# An antibody Fv against a helix-hairpin-helix protein from Paraglaciecola

The target, a helix-hairpin-helix domain-containing protein from Paraglaciecola: MMNKYTVAFLFSLSSLLFLPSFLHAAPVKNEASQVKTVKVNINTAHLEELILLPGIGAKKAQSIIEYRTKNGKFKSLNELTEVKGIGSKMLQKLEGRIKLN

The starting Fv: VH: EVQLQESGPSLVKPSQTLSLTCSVTGDSITREANSWIRKFPGNKLEYMGYIDKFGDTEYHPSLKSRISITRDTSKNQYYLQLNSVTTEDTATYYCARGMLEYWGQGTSVTVSS VL: DIVLTQSPATLSVTPGDSVSLSCRASQSVYNELHWYQQKSHESPRLLIKYATTRESGIPSRFSGSGSGTDFTLSINSVETEDFGMYFCQQTDKSPWTFGGGTKLEIK

Predicted starting complex, target first:
Amino acid sequence: MMNKYTVAFLFSLSSLLFLPSFLHAAPVKNEASQVKTVKVNINTAHLEELILLPGIGAKKAQSIIEYRTKNGKFKSLNELTEVKGIGSKMLQKLEGRIKLN
Amino acid sequence: EVQLQESGPSLVKPSQTLSLTCSVTGDSITREANSWIRKFPGNKLEYMGYIDKFGDTEYHPSLKSRISITRDTSKNQYYLQLNSVTTEDTATYYCARGMLEYWGQGTSVTVSS
Amino acid sequence: DIVLTQSPATLSVTPGDSVSLSCRASQSVYNELHWYQQKSHESPRLLIKYATTRESGIPSRFSGSGSGTDFTLSINSVETEDFGMYFCQQTDKSPWTFGGGTKLEIK
Repeated sequence: MMNKYTVAFLFSLSSLLFLPSFLHAAPVKNEASQVKTVKVNINTAHLEELILLPGIGAKKAQSIIEYRTKNGKFKSLNELTEVKGIGSKMLQKLEGRIKLN
Repeated sequence: EVQLQESGPSLVKPSQTLSLTCSVTGDSITREANSWIRKFPGNKLEYMGYIDKFGDTEYHPSLKSRISITRDTSKNQYYLQLNSVTTEDTATYYCARGMLEYWGQGTSVTVSS
Repeated sequence: DIVLTQSPATLSVTPGDSVSLSCRASQSVYNELHWYQQKSHESPRLLIKYATTRESGIPSRFSGSGSGTDFTLSINSVETEDFGMYFCQQTDKSPWTFGGGTKLEIK
């Protein structure tokens, strides 16, 4: 779905080395920016993804992983406050950036 | 220190329901998830499922149609029911807790006519 | 299902030897790989969690390494109480699965 790009369809440009091209035409693409807002799945994400979340360093990320292993999948985003070091204030920073599935 | 102990029948006939109890001492069963695991003849271990600290369950897909894990928080016990057993359910059954750092001693169950 | 393949199936050693036990996963399980010991007539005992972290109370002669698909449990200078079965387990994807085990026995 994503492959692409570039797309800028090449317009094919060849014919165009010439002028200030522009040529633009194709396509684009509109959804590229939408893809950039992918949320982190807290039930499946690994350390390297979790540490990208605001306020979540390696220690808290490992604690998230340990919590879901010890207790089963998170059933709500609020359940993150059961993880040591993650309170309601931090959960507010995470909203919009995390999901369960 | 947390301790777990399985109890239940050692012999069950095919097509019947296997019912086991795990009795937990030293901490509440509502603090972490509680699991059932079984070990078949030949040393194959299978994770059967868990009941979490809120009472919700997750089961191994191959068992989902016939397994039930329940609990009684006032007795600090949780239970395995496995319906419609066959000889292939012959195993040692363990209760375990959390990240499986706590295990019961196991109970041997034979399914035989 | 993620298959965990342990090798060798049996490892015969003399106390004092250092040994390595292998666990290979059929696809990446990242660091969500754990090691258990089970002696005859006992329940499993967690040794190493998350590939490398020793559980509290486990002697330092046990260590774990690896990530992704290839994992090793090392025992430096095997002691007589170490003989028994060793299993790996993954918790990355449901269903959680165990390896078939390695039997560590006295030569």

The site centres on a target helix bearing Ile65, Glu66, Arg68, Thr69, Lys70 and Asn71. A loop containing Gly72, Lys73 and Lys75 leads on to Glu79 and Glu82 in the next helix. The heavy chain covers this stretch from Thr69 onward, while the light chain meets the earlier helical turns and His46 in a separate loop.

Binder residues are labelled heavy or light, and all others belong to the target. Numbering is sequential along each chain and follows no antibody scheme. All structures and outcomes are computed predictions, and none has been confirmed by experiment.

## 1. Heavy Gly98Trp + light Tyr50Leu

Predicted binding is weaker than for the starting Fv, which remains the working design. In CDR-H3, tryptophan turns a glancing contact into packing against Thr69 and Lys70, with a hydrogen bond to the Thr69 backbone. In CDR-L2, leucine keeps Ile65 and Glu66 and reaches Gln62, but lacks the hydroxyl that bonds to Thr69. Light Trp96 also leaves Thr69. The added contacts apparently fail to compensate, though neither substitution can be blamed alone.

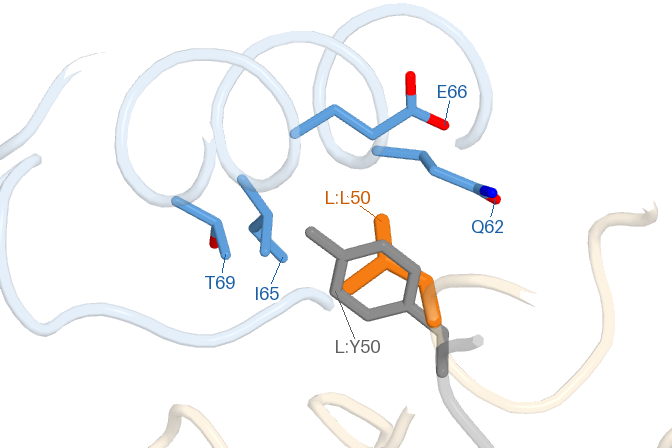
Light Tyr50Leu beside Gln62, Ile65, Glu66 and Thr69, with the old side chain gray, the new one orange and target residues blue. In every panel, a dashed line is a polar contact in that particular model; the text counts only contacts that most of the models share.

## 2. Light Glu32Asp

The modelled interface deteriorates, and the substitution is dropped. This CDR-L1 glutamate lies against Ile65 and forms a salt bridge with Arg68. Aspartate, one methylene shorter, loses the bridge and only grazes Ile65. Since the charge is unchanged, reach is the likely issue.

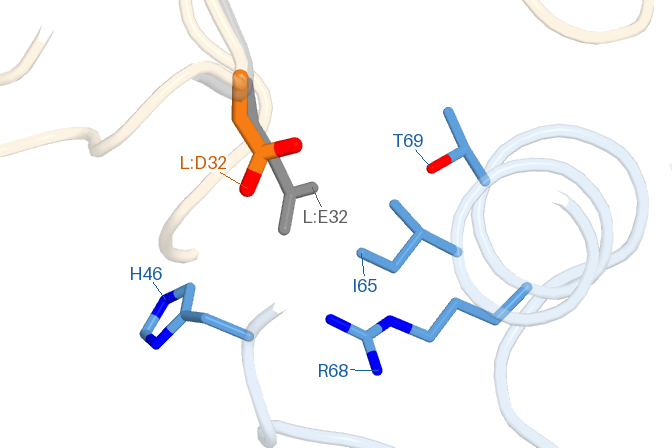
Light Glu32Asp with target His46, Ile65, Arg68 and Thr69.

## 3. Heavy Lys53Val + heavy Gly98Lys

This pair makes predicted binding much weaker and is discarded. Valine in CDR-H2 trades a salt bridge with Glu82 for contact with Asn71, while the new CDR-H3 lysine presses against Thr69 and Lys70. The binder also shifts on the target. The lost charge pair, added bulk in place of glycine, or both could be responsible.

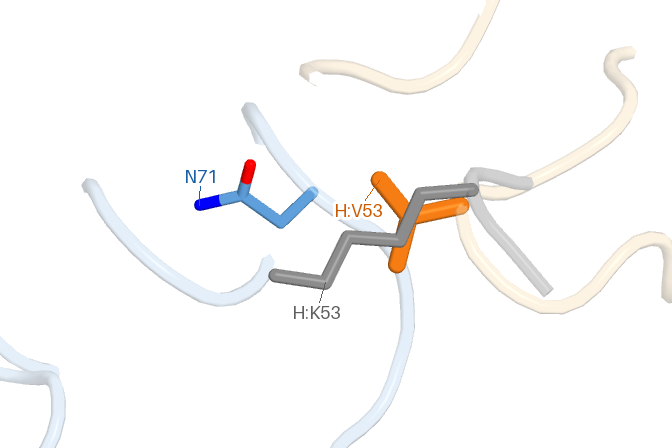
Heavy Lys53Val near target Asn71, with the earlier binder superposed on the new pose.

## 4. Heavy Ala33Leu + heavy Phe54Tyr

The modelled interface improves, and both substitutions enter the working design. Leucine in CDR-H1 preserves alanine's main-chain hydrogen bond with Lys70 and its contact with Asn71. Tyrosine in CDR-H2 still rests on Glu79, but adds a hydrogen bond to it and packs against Lys75. A hydroxyl plausibly suits this charged patch, although the step does not separate the two contributions.

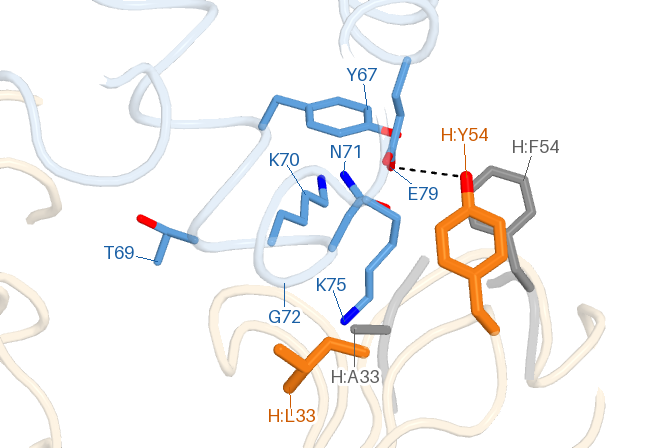
Heavy Ala33Leu + heavy Phe54Tyr among target Lys70, Asn71, Lys75 and Glu79.

## 5. Heavy Asp52Asn + light Asp92Pro

Predicted binding weakens, so both aspartates stay. Neutral asparagine in CDR-H2 gives up the salt bridge with Lys75 and merely brushes Asn71 and Lys73. Proline in CDR-L3 loses the hydrogen bond to His46 and finds no lasting replacement. Either polar loss could account for the decline.

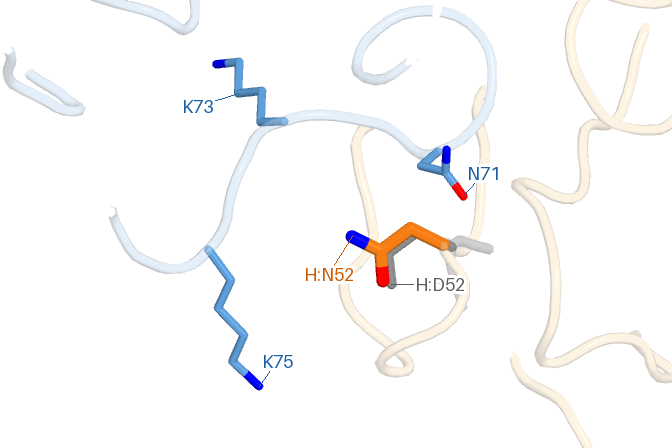
Heavy Asp52Asn with target Asn71, Lys73 and Lys75.

## 6. Light Trp96Arg

Predicted binding is stronger, and arginine is carried forward. Tryptophan in CDR-L3 simply leans on Thr69. Arginine keeps that contact and donates hydrogen bonds to the backbone of Arg68 and Thr69. Carbonyls near the end of a helix often lack partners within it, which probably makes a long, positive donor valuable here. The gain comes despite heavy Glu32 losing its packing against Lys70.

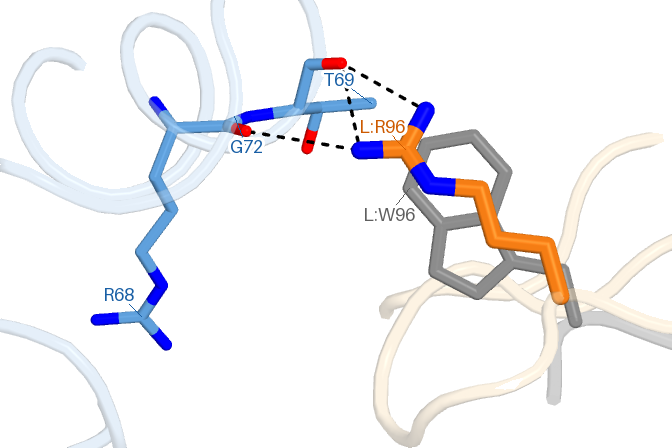
Light Trp96Arg beside target Arg68, Thr69 and Gly72.

## 7. Light Arg96Leu

With leucine the modelled interface deteriorates, and arginine is retained. The hydrogen bonds to the Arg68 and Thr69 backbone vanish, along with any persistent target contact from this position. Light Tyr50 gains packing against Ile65, evidently too little to compensate. The result supports a role for arginine's polar tip.

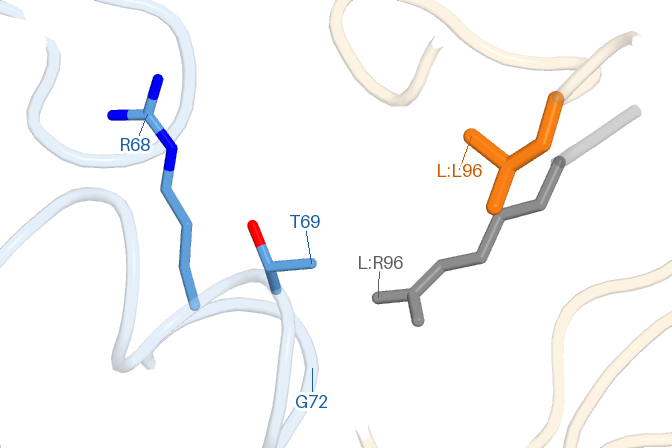
Light Arg96Leu beside target Arg68, Thr69 and Gly72.

## 8. Light Glu32Arg + light Asp92Asn

Predicted binding is far weaker, and neither substitution is kept. In the working design, light Glu32 engages Ile65 and Arg68, and light Asp92 bonds to His46. The variant cannot be placed reliably, so its contacts are unknown. Repulsion between the new arginine and Arg68 is a reasonable but untested explanation.

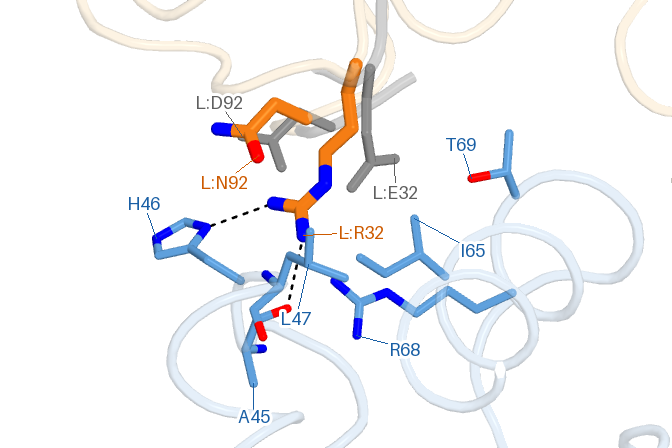
Light Glu32Arg + light Asp92Asn with target His46, Ile65, Arg68 and Thr69.

## 9. Light Asp92Trp

Predicted binding is essentially unchanged, and the working design keeps aspartate. Tryptophan exchanges the hydrogen bond to His46 for packing along Thr44, Ala45 and His46. The two ways of meeting this loop appear roughly equivalent.

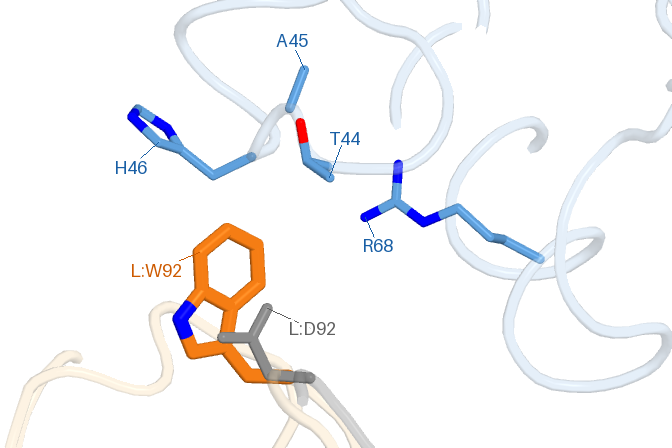
Light Asp92Trp near target Thr44, Ala45, His46 and Arg68.

## 10. Heavy Met99Tyr

The modelled interface deteriorates, leaving methionine in place. This CDR-H3 residue spans Thr69 and Lys70, whereas tyrosine contacts only Lys70. Heavy Glu32 regains packing against Lys70 without rescuing the result. A flexible side chain may follow the helix surface better than a rigid ring.

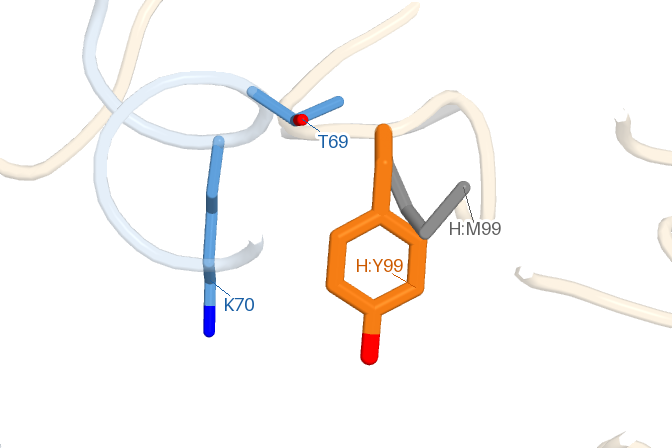
Heavy Met99Tyr with target Thr69 and Lys70.

## 11. Heavy Leu33Phe

Predicted binding becomes much weaker, and leucine stays. Phenylalanine retains the main-chain bond to Lys70 and extends the packing from Lys70 and Asn71 to Thr69 and Gly72. Elsewhere, heavy Lys53 gains a salt bridge with Glu79, and heavy Asp56 stops packing against Lys75. These contacts do not explain so large a loss, though the ring may crowd the helix end.

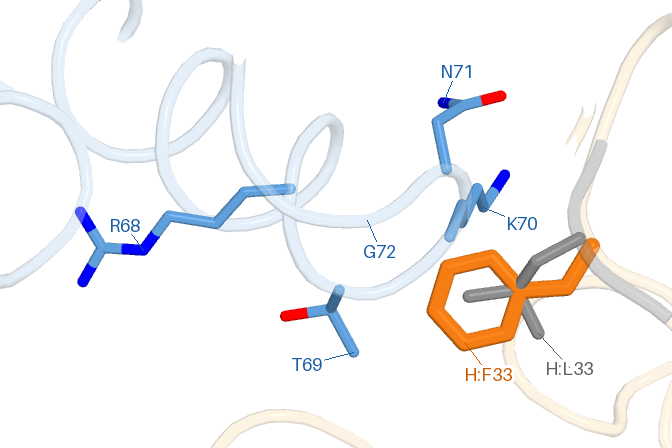
Heavy Leu33Phe alongside target residues Arg68 to Gly72.

## 12. Heavy Glu32Ile + light Tyr30Ile

The modelled interface deteriorates sharply, and the pair is set aside. Isoleucine in CDR-H1 removes a salt bridge with Lys70 and scarcely meets the target, while isoleucine in CDR-L1 still contacts His46. New contacts from heavy Leu33 to Gly72 and heavy Glu58 to Lys73 do not offset the change. The lost bridge is one suspect, but the light-chain substitution may matter as much.

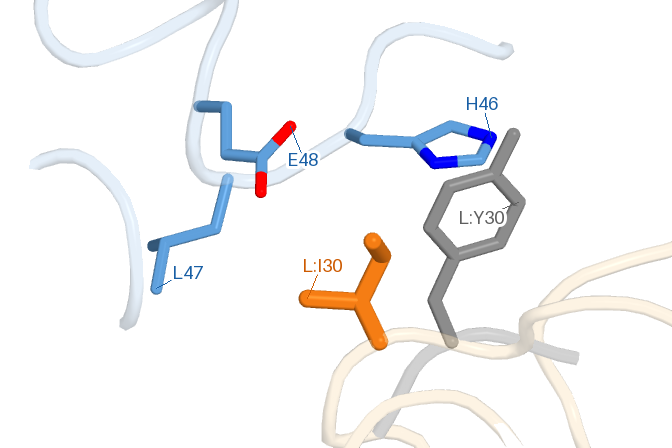
Light Tyr30Ile near target His46, Leu47 and Glu48.

## 13. Heavy Glu32Asp + heavy Lys53Tyr

Much weaker predicted binding leaves the working design as it is. Beforehand, heavy Glu32 pairs with Lys70 and heavy Lys53 donates a hydrogen bond to Tyr67. No dependable arrangement emerges for the variant. A shorter acid and a bulky neutral ring could each disturb these interactions, but that remains conjecture.

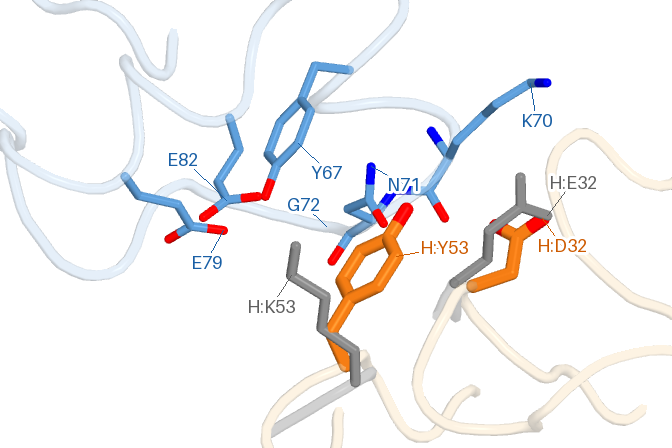
Heavy Glu32Asp + heavy Lys53Tyr, overlaid on the earlier design's pose, with target Tyr67, Lys70, Asn71 and Glu82.

## 14. Heavy Tyr50Lys

Lysine weakens predicted binding and is not adopted. The CDR-H2 tyrosine only skims Gly72 and Lys73, and lysine holds no target contact. Packing against Lys70 is lost by heavy Leu33 and gained by heavy Glu32. The ring may support neighbouring residues, or a positive charge may be unwelcome near Lys73.

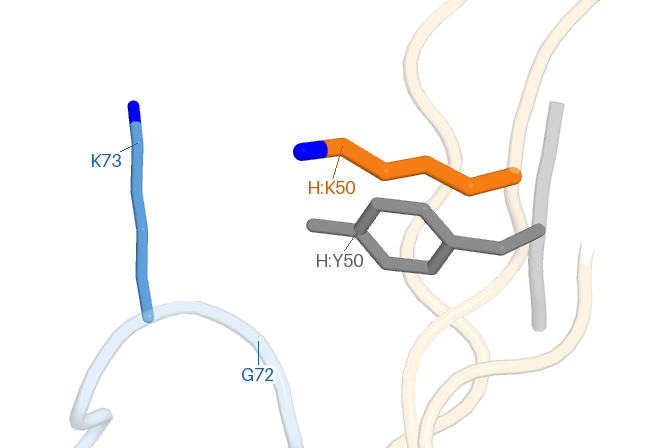
Heavy Tyr50Lys beside target Gly72 and Lys73.

## 15. Light Tyr30Leu

The modelled interface deteriorates greatly, so leucine is rejected. Both side chains lie against His46, and the contacts offer no explanation for the difference. A purely aliphatic group may be a poor match for this polar part of the site.

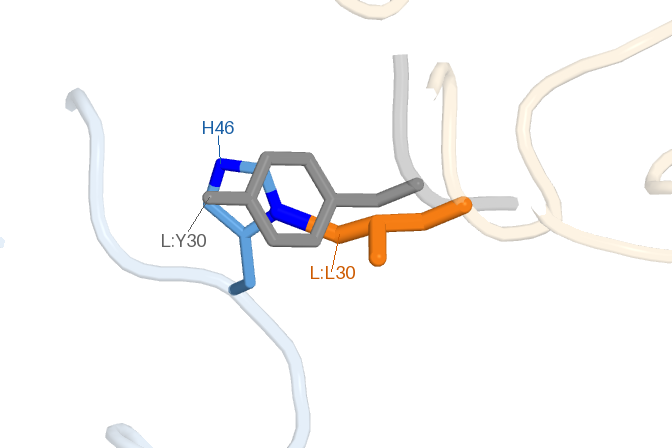
Light Tyr30Leu with target His46.

## 16. Heavy Tyr54Lys + light Arg96Phe

Together these make predicted binding far weaker, and both are dropped. Lysine loses tyrosine's packing and hydrogen bond with Glu79, remaining only against the like-charged Lys75. Phenylalanine cannot donate arginine's bonds to the Arg68 and Thr69 backbone and makes no stable contact. Each chain loses a polar anchor, so both probably contribute.

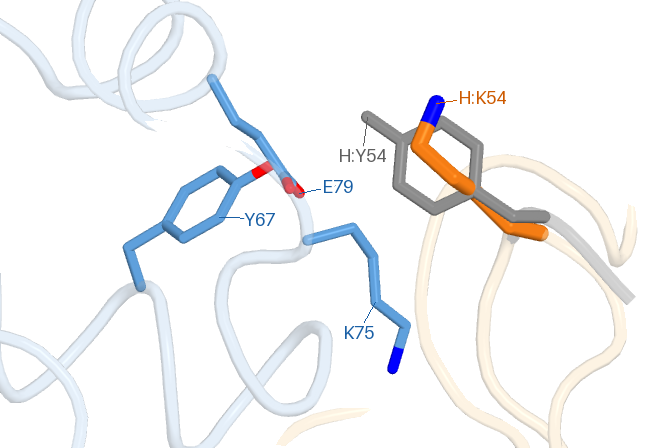
Heavy Tyr54Lys among target Tyr67, Lys75 and Glu79.

## 17. Heavy Leu33Phe + light Tyr30Thr

Predicted binding is much weaker, and the working design stands. Heavy Leu33 ordinarily meets Lys70 and Asn71, and light Tyr30 meets His46, but the variant's placement is too uncertain for comparison. Phenylalanine alone is very costly in step 11, so little can be concluded about threonine.

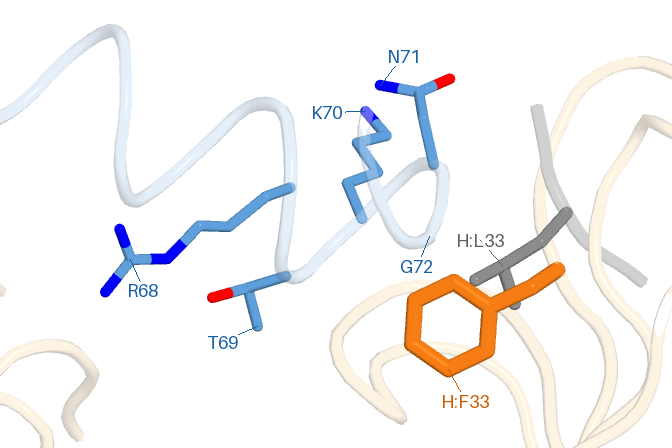
Heavy Leu33Phe with target residues Arg68 to Gly72.

## 18. Light Tyr30Ser + light Glu32Gln

The modelled interface improves, and both substitutions are kept. Serine maintains contact with His46 and adds a hydrogen bond to Glu48. Glutamine gives up the Arg68 salt bridge but, unlike aspartate in step 2, still packs against Ile65. Light Tyr50 gains contact with Ile65 and loses its bond to Thr69. The bridge is thus dispensable in this combination, though neither substitution can be credited alone.

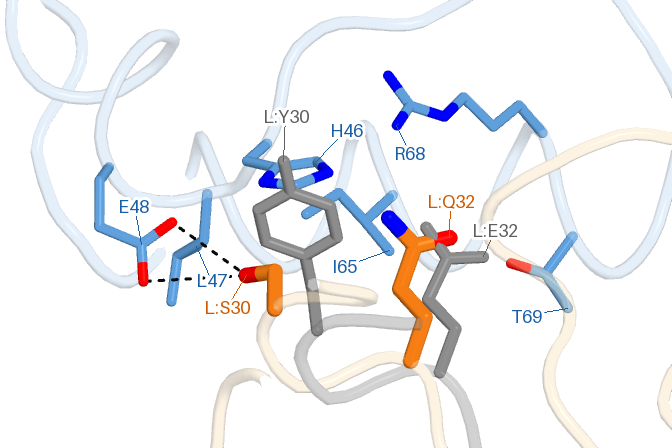
Light Tyr30Ser + light Glu32Gln with target His46, Glu48, Ile65 and Arg68.

## The final design

The best design overall comes from step 18: VH: EVQLQESGPSLVKPSQTLSLTCSVTGDSITRELNSWIRKFPGNKLEYMGYIDKYGDTEYHPSLKSRISITRDTSKNQYYLQLNSVTTEDTATYYCARGMLEYWGQGTSVTVSS VL: DIVLTQSPATLSVTPGDSVSLSCRASQSVSNQLHWYQQKSHESPRLLIKYATTRESGIPSRFSGSGSGTDFTLSINSVETEDFGMYFCQQTDKSPRTFGGGTKLEIK

It carries heavy Ala33Leu + heavy Phe54Tyr + light Tyr30Ser + light Glu32Gln + light Trp96Arg. Its predicted binding is far stronger than that of the starting Fv, and its interface is modelled with confidence.

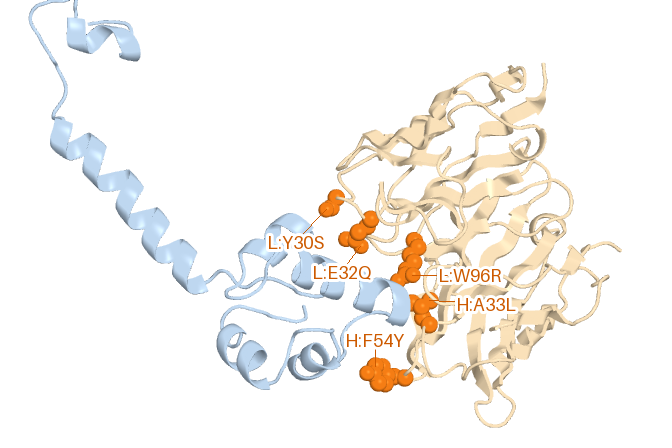
The whole final complex, with the target pale blue, the binder pale orange and side chains that differ from the start as orange spheres.

## What the target wants from a binder

The predictions favor hydrogen bonding and moderate bulk around the helix end. The clearest case is light Arg96, which bonds to the Thr69 backbone and outperforms tryptophan and leucine. Heavy Leu33 and heavy Met99 supply packing around Lys70, and an aromatic replacement at either weakens predicted binding.

Around this centre, the favored design complements the target's charges. Heavy Glu32 and heavy Glu101 pair with Lys70, heavy Glu58 with Lys73, and heavy Asp52 and heavy Asp56 with Lys75. Heavy Lys53 meets Glu82, and heavy Tyr54 offers Glu79 a ring and a hydroxyl. None of these is tested singly, so their individual weights are uncertain.

On the light side, the predictions favor a small hydrogen bond donor at light position 30 together with glutamine, long enough to reach Ile65, at light position 32. Light position 92 accepts aspartate or tryptophan.

The predictions argue against leucine at light position 30, aspartate at light position 32 and lysine in place of heavy Tyr50. More tentatively, from paired substitutions, they also disfavor large residues at heavy Gly98 and a positive charge facing Arg68. Extra contact alone is a poor guide, since several bulkier variants touch more of the target without improving the modelled interface.